Tuning a nanobody against a BON domain protein

The target is a BON domain-containing protein from Cupriavidus, and the sequence used here may be just one domain of it. The binding site is one face of a helix and the strand beside it. The binder is a nanobody of 121 residues.

Target: MGGYPAGNQSGAAAPVNPRADPAPMGMAAEMSGATSDRAITMNVKSQLLAEKGLTSSGIQVSTQDGVVRLSGTVKNDSERLTALNATRSVAGVKSVEDAMRVGK

Starting nanobody: QVQLQESGGGLVQAGGSLRLSCAASGRISGIVLIGWYRQAPGKERELVATIFSGGRTVYADSVRGRFTIARDNAKNTVYLQMNSLNPEDTAVYYCNAFTRIPGTNTYRVYWGQGTQVTVSS

A model of the two together, with the target as the first chain:
């Protein structure tokens, strides 16, 4: 392997997995790993996009020190609860501030 | 502070049933939703089921029709009844709660320590 220093075991940096695998939840509970606020924001946005119940939400996401702020507009209370449920599971989230409004 | 304790995990044969419990203690007023996540070796953590304080439930598509989440308010305990288990259900199951900080719109996230469920064929 000419491109990487000898594609052997010395590259103990085995194929870097650029997609962040979430840390085991038990390890991230009260003692969070080194998950950056930027990574948390990206993961929350991805989780929200995957939610079938959030068909046309205008949710905006920001994170500071593991505190995720959700703002913008959701269609109804059901979508608001769906967004909160999706966000709470993301690795590194310590708390969520709900600044969403219900509207069209 | 809220503490969550899971129990009821174990080894079970495919097609069998198991019931998990999540007991909440400490400052449990303000829990808005509580539920279960699972993580299998080498896989990402996934939602299994959630129950909201108003009684609404949400299930992952992979468990709908087989798993049932229920709450016993008198015991501050949430149960996950798991029927028709298959080897793909093998994972560590974690309880998770979302507690509103009084007087705010901010919610704190709490996790249990996890309980192992192993389904053999």
């Amino acid at each position: 392997m000419g491109g990487y220093p000898a594609g052997n075991q010395s590259g103990a940096a085995a194929p870097v997995n650029p997609r962040a695998d979430p840390a085991p939840m038990g390890m991230a509970a009260e003692m969070s790993g080194a998950t950056s606020d930027r990574a948390i924001t990206m993961n929350v946005k991805s989780q929200l996009l995957a939610e079938k119940g959030l068909t046309s939400s205008g949710i905006q996401v920001s994170t500071q020190d593991g505190v995720v702020r959700l703002s913008g507009t959701v269609k109804n209370d059901s979508e608001r609860l769906t967004a909160l449920n999706a966000t709470r599971s993301v690795a590194g989230v310590k708390s969520v501030e709900d600044a969403m409004r219900v509207g069209k | 502070q809220v503490q969550l304790q899971e129990s009821g995990g174990g080894l079970v044969q495919a097609g069998g049933s198991l019931r998990l419990s999540c007991a909440a203690s400490g400052r449990i007023s303000g829990i808005v939703l509580i539920g279960w996540y699972r993580q299998a070796p080498g896989k990402e953590r996934e939602l299994v089921a959630t129950i909201f304080s108003g009684g609404r439930t949400v299930y992952a598509d992979s468990v709908r029709g087989r798993f049932t989440i229920a709450r016993d308010n008198a015991k501050n305990t949430v149960y996950l009844q798991m029927n028709s288990l298959n080897p793909e259900d093998t994972a560590v199951y974690y309880c998770n709660a979302f507690t509103r900080i009084p007087g705010t719109n901010t919610y704190r996230v709490y996790w249990g320590q996890g309980t192992q469920v192993t389904v053999s064929s």

Residues are numbered sequentially along each chain, not by an antibody scheme. The target's helix presents Leu81, Leu84, Asn85 and Arg88, and its strand runs from Lys94 to Asp98. All structures and binding changes here are computed, and none is measured in the lab. Each trial makes one mutation in the parent, meaning the best design so far.

The first trial changes threonine 106 to leucine in the nanobody's CDR3, where the threonine only grazes the target's Ser95, Val96 and Glu97. Predicted affinity is about level, and the parent stays. The leucine rests against Ser95 and Glu97 and the pose shifts, but these polar neighbours probably offer a greasy side chain little reward.

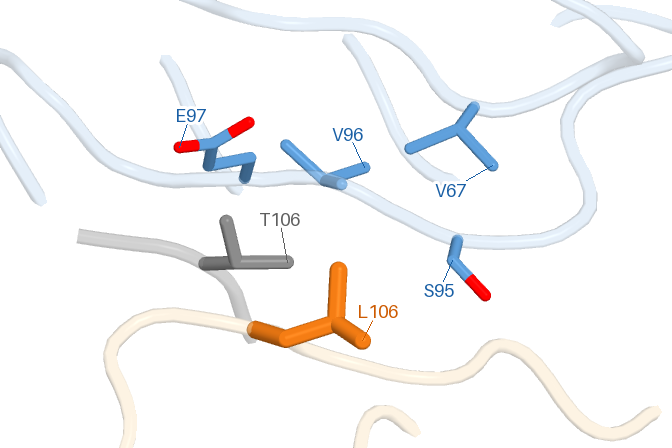
Threonine 106 to leucine near Ser95 and Glu97, with the old side chain gray, the new one orange and target residues blue. Only one of the repeated predictions is pictured each time, with dashes for its possible hydrogen bonds; the description keeps to bonds found in a majority of the models.

Next door, tyrosine 107 goes to valine. The tyrosine lies against the target's Leu84 and Asp98, and its backbone hydrogen-bonds to that of Val96. Predicted affinity falls sharply, and the variant has no reliable binding pose. Valine suits a strand, but is probably too short to reach across to the helix.

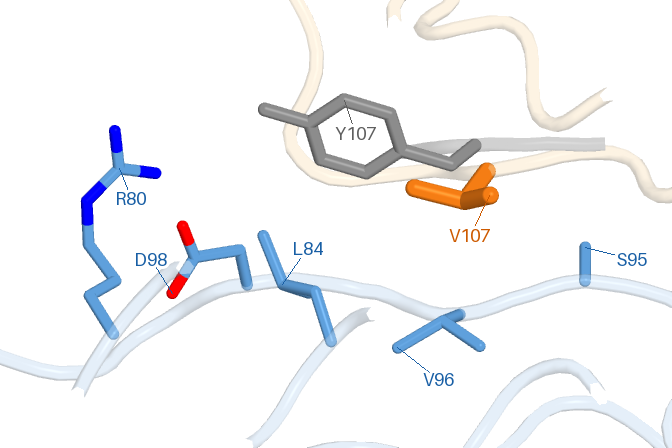
Tyrosine 107 to valine, with the target's Leu84, Val96 and Asp98.

In CDR1, glycine 35 becomes glutamine. The glycine makes only glancing contact with the target's Arg88. The result is a large fall in predicted affinity, with no trustworthy pose. Having no side chain, glycine may leave room that the arginine or nearby nanobody residues need.

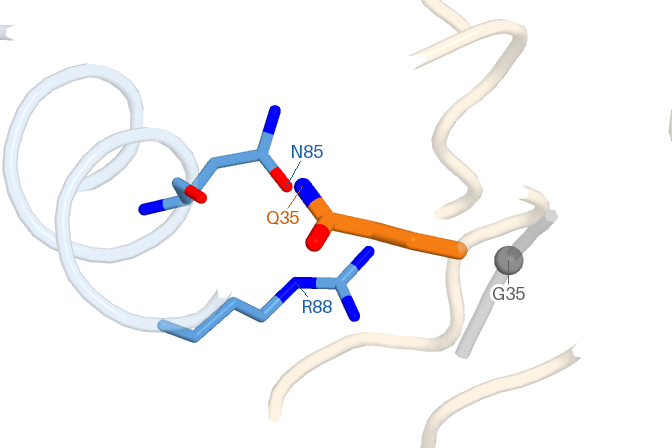
Glycine 35 to glutamine, near the target's Asn85 and Arg88.

The fourth trial changes valine 109 to glutamine in CDR3. The valine touches the target's Arg88 and Lys94 and pairs with the Lys94 backbone. Predicted affinity rises sharply, and this variant becomes the parent. The glutamine gives up the Lys94 contacts, still leans on Arg88, and hydrogen-bonds to the backbones of Arg88 and Val93. Its amide likely satisfies exposed backbone groups where the helix ends, which valine's side chain cannot do. The pose also shifts, so that the nanobody's Tyr107 gains a hydrogen bond to the target's Arg80 and its Tyr37 leaves Arg88.

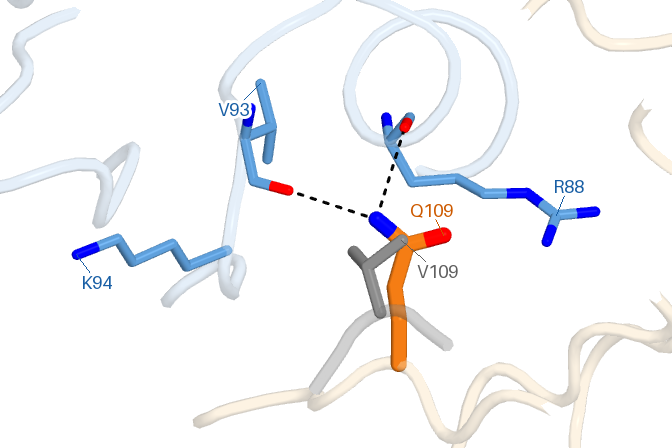
Valine 109 to glutamine, with the target's Arg88, Val93 and Lys94.

With Gln109 in place, glycine 35, still just brushing the target's Arg88, becomes glutamate. Predicted affinity drops steeply and the pose is uncertain. An acid beside an arginine looks attractive, but neutral and charged replacements fare alike here, which suggests a shortage of space.

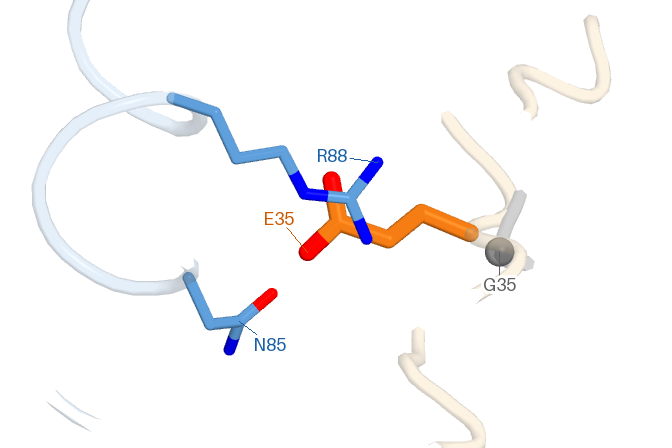
Glycine 35 to glutamate, near the target's Asn85 and Arg88.

The next mutation is phenylalanine 98 to tyrosine, at a CDR3 ring that nestles among the target's Leu84, Arg88 and Val96. Predicted affinity falls a long way, and no dependable pose emerges. Tyrosine adds only a hydroxyl, but this largely nonpolar spot may offer it neither room nor a partner.

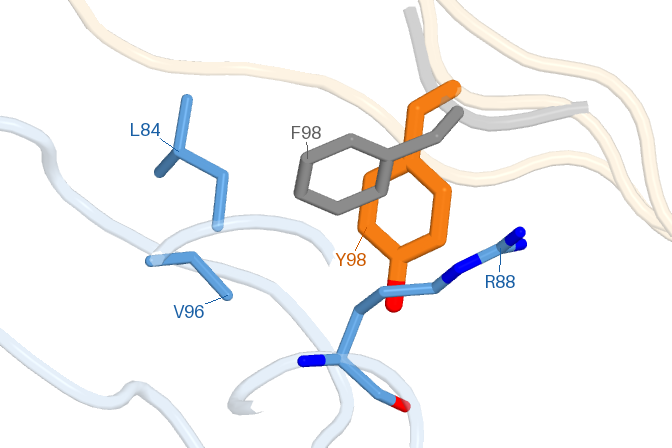
Phenylalanine 98 to tyrosine, among the target's Leu84, Arg88 and Val96.

Trial seven takes tyrosine 107 to histidine. In this parent the tyrosine contacts the target's Arg80 as well as Leu84, Val96 and Asp98. The fall in predicted affinity is large, and the variant cannot be placed with confidence. Histidine is aromatic, but its smaller, more polar ring probably covers Leu84 less well.

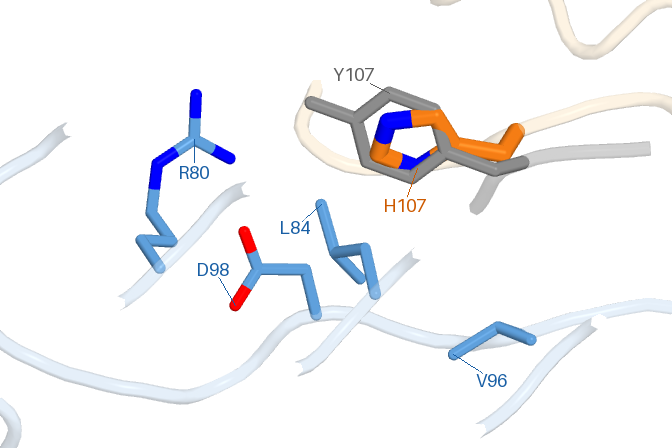
Tyrosine 107 to histidine, with the target's Arg80, Leu84, Val96 and Asp98.

Also in CDR3, asparagine 105 becomes tyrosine. The asparagine is hydrogen-bonded, backbone to backbone, to the target's Asp98. Predicted affinity falls heavily. The pose moves, yet that bond survives, so the contacts do not explain the loss.

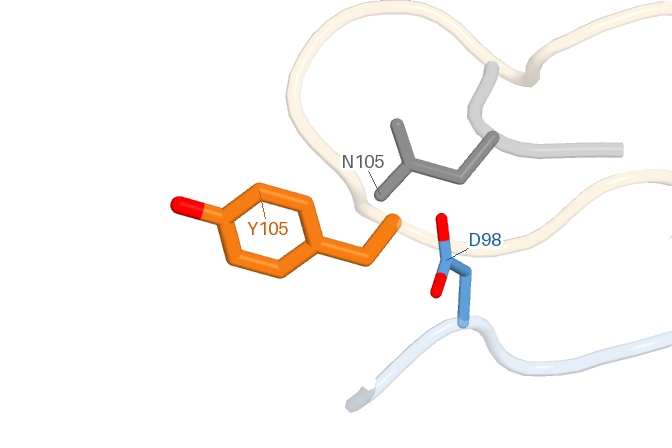
Asparagine 105 to tyrosine, beside the target's Asp98.

Over in CDR2, phenylalanine 52 goes to asparagine. Its ring sits on Leu81 and Asn85 of the target's helix. The mutation brings a steep fall in predicted affinity and leaves the pose in doubt. A small amide is presumably a poor substitute for a broad hydrophobic surface over the leucine.

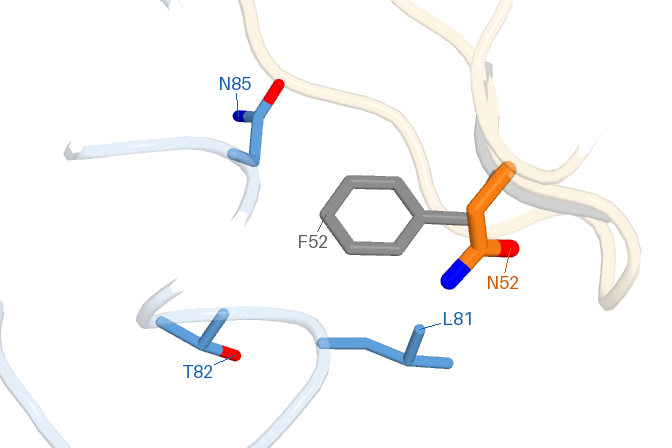
Phenylalanine 52 to asparagine, with the target's Leu81, Thr82 and Asn85.

The tenth trial changes leucine 33 to isoleucine in CDR1, where the leucine presses on the target's Asn85 and Arg88. Predicted affinity hardly moves, so the leucine is kept. Isoleucine holds on to Asn85 but not Arg88. In the shifted pose, the nanobody's Thr50 loses its hydrogen bonds to both, while its Tyr37 picks up Arg88 and Ser89. The gains and losses appear to cancel.

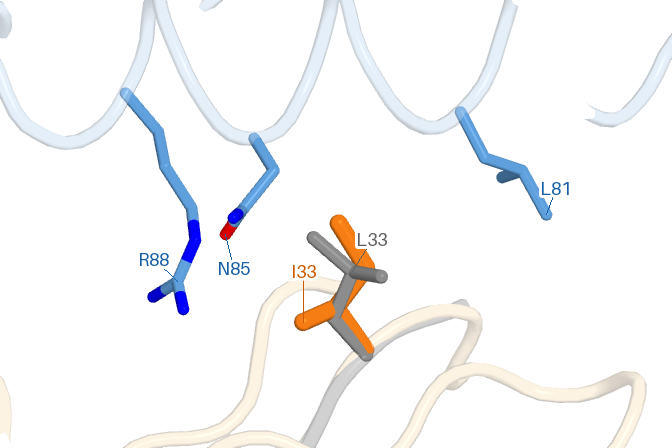
Leucine 33 to isoleucine, with the target's Leu81, Asn85 and Arg88.

Then tyrosine 107 becomes isoleucine, replacing the ring that lies on the target's Leu84 and Asp98 and the hydroxyl that can reach Arg80. Predicted affinity is far lower, without a convincing pose. As with valine, a branched hydrophobic side chain seems unable to stand in for a long, flat one.

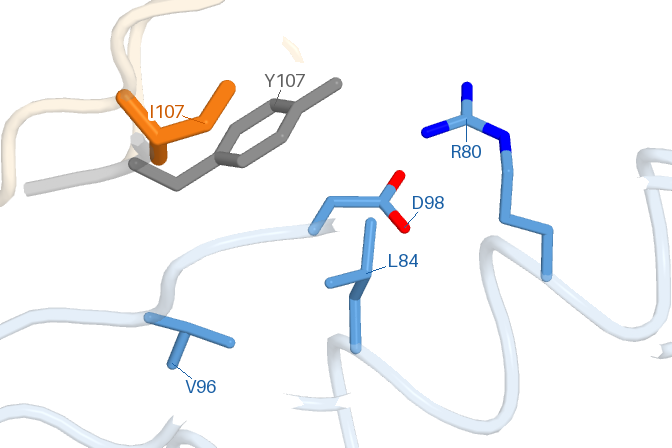
Tyrosine 107 to isoleucine, with the target's Arg80, Leu84, Val96 and Asp98.

Trial twelve changes glycine 54 to aspartate, at a CDR2 position with no consistent target contact. Predicted affinity rises, and the parent now carries both Asp54 and Gln109. The aspartate settles against the target's Leu81. Elsewhere, the nanobody's Leu33 reaches the target's Leu84, and its Arg56 packs against Ser78. An acid is no obvious partner for leucine, so the benefit may come from seating the neighbouring loops more snugly on the helix.

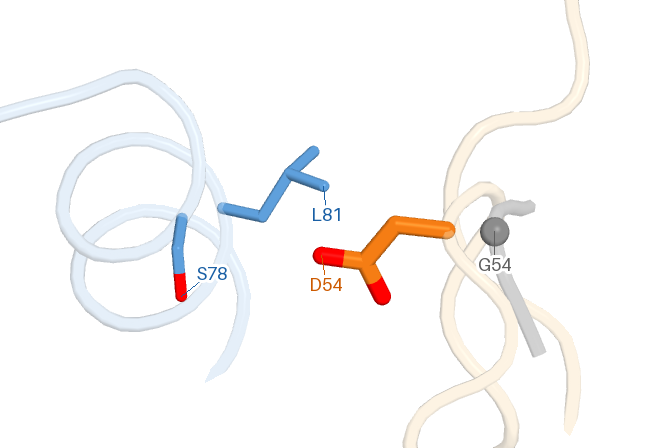
Glycine 54 to aspartate, near the target's Ser78 and Leu81.

On this parent, tyrosine 107 goes to serine. The tyrosine still touches the target's Leu84 and Asp98 and pairs with the Val96 backbone. Predicted affinity plunges, and the pose is unreliable. Serine keeps a hydroxyl but probably leaves a gap where the ring was.

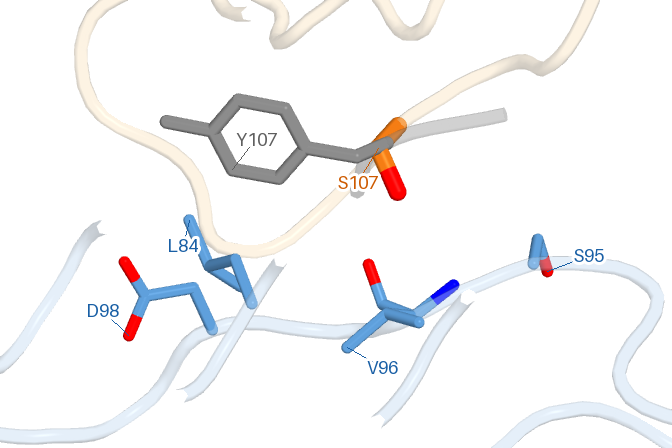
Tyrosine 107 to serine, with the target's Leu84, Val96 and Asp98.

Back in CDR2, aspartate 54, which rests on the target's Leu81, becomes glutamine. Predicted affinity falls. The glutamine only skims Leu81, and the packing of the nanobody's Leu33 on Leu84 and Arg56 on Ser78 disappears. The snugger fit may depend on aspartate's shortness, its charge or both.

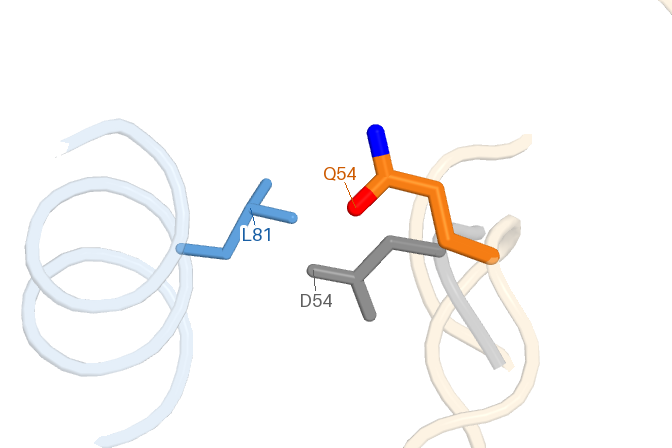
Aspartate 54 to glutamine, beside the target's Leu81.

Another trial takes aspartate 54 to arginine, reversing the charge next to the target's Leu81. Here too, predicted affinity goes down. The arginine forms a salt bridge with the target's Asp77, but leaves Leu81. The nanobody's Leu33 again loses Leu84, and its Arg56 stops hydrogen-bonding to Ser78. The new ion pair apparently cannot repay those losses.

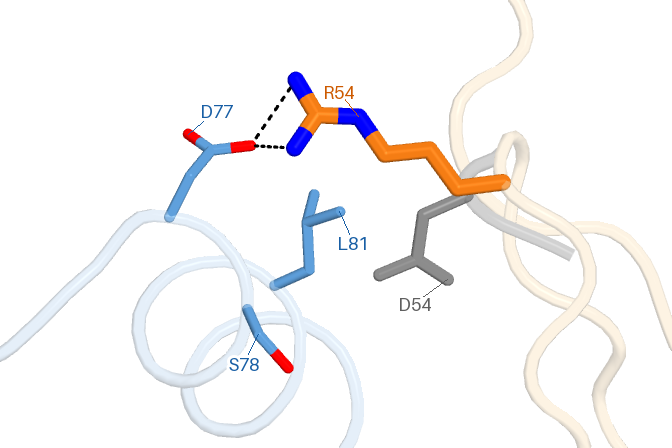
Aspartate 54 to arginine, with the target's Asp77, Ser78 and Leu81.

Trial sixteen changes tyrosine 107 to arginine, at the position that contacts the target's Leu84, Val96 and Asp98. Predicted affinity falls sharply, and no credible pose is found. Arginine has length and could in principle pair with Asp98, but a flexible, charged chain likely cannot match the ring's packing.

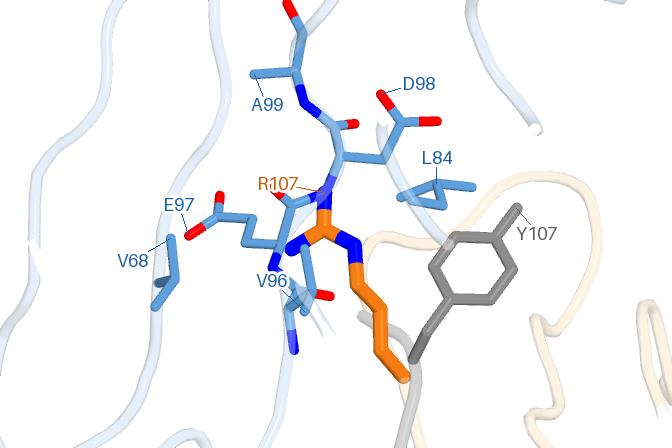
Tyrosine 107 to arginine, with the target's Leu84, Val96, Glu97 and Asp98.

The best design overall carries two mutations, valine 109 to glutamine and glycine 54 to aspartate. Its predicted affinity is far above that of the start, and its interface is modelled with confidence.

Final nanobody: QVQLQESGGGLVQAGGSLRLSCAASGRISGIVLIGWYRQAPGKERELVATIFSDGRTVYADSVRGRFTIARDNAKNTVYLQMNSLNPEDTAVYYCNAFTRIPGTNTYRQYWGQGTQVTVSS

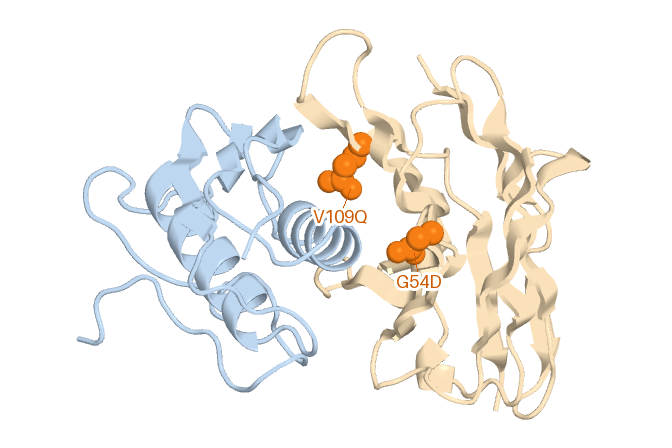
The final complex, with the target pale blue, the nanobody pale orange and the mutated side chains as orange spheres.

Against this target, the predictions favor aromatic rings over the helix's leucines: the nanobody's Phe52 on Leu81, and its Phe98 and Tyr107 on Leu84, with CDR3 paired backbone to backbone along the target's strand. Around the target's Arg88, they favor glutamine at nanobody position 109 to bond with the backbone, glycine at 35, and leucine or isoleucine at 33. The nanobody's Thr50 and Asn96 also hydrogen-bond to that arginine, though neither is varied here. At nanobody position 54, the short, acidic aspartate does best of the residues tried.

The predictions argue against replacing the nanobody's Tyr107, shrinking its Phe52 to a polar residue, adding a hydroxyl at 98, filling the space at 35 or putting tyrosine at 105. A leucine at 106 brings no predicted gain, and a salt bridge from 54 does not appear worth the helix contacts it costs.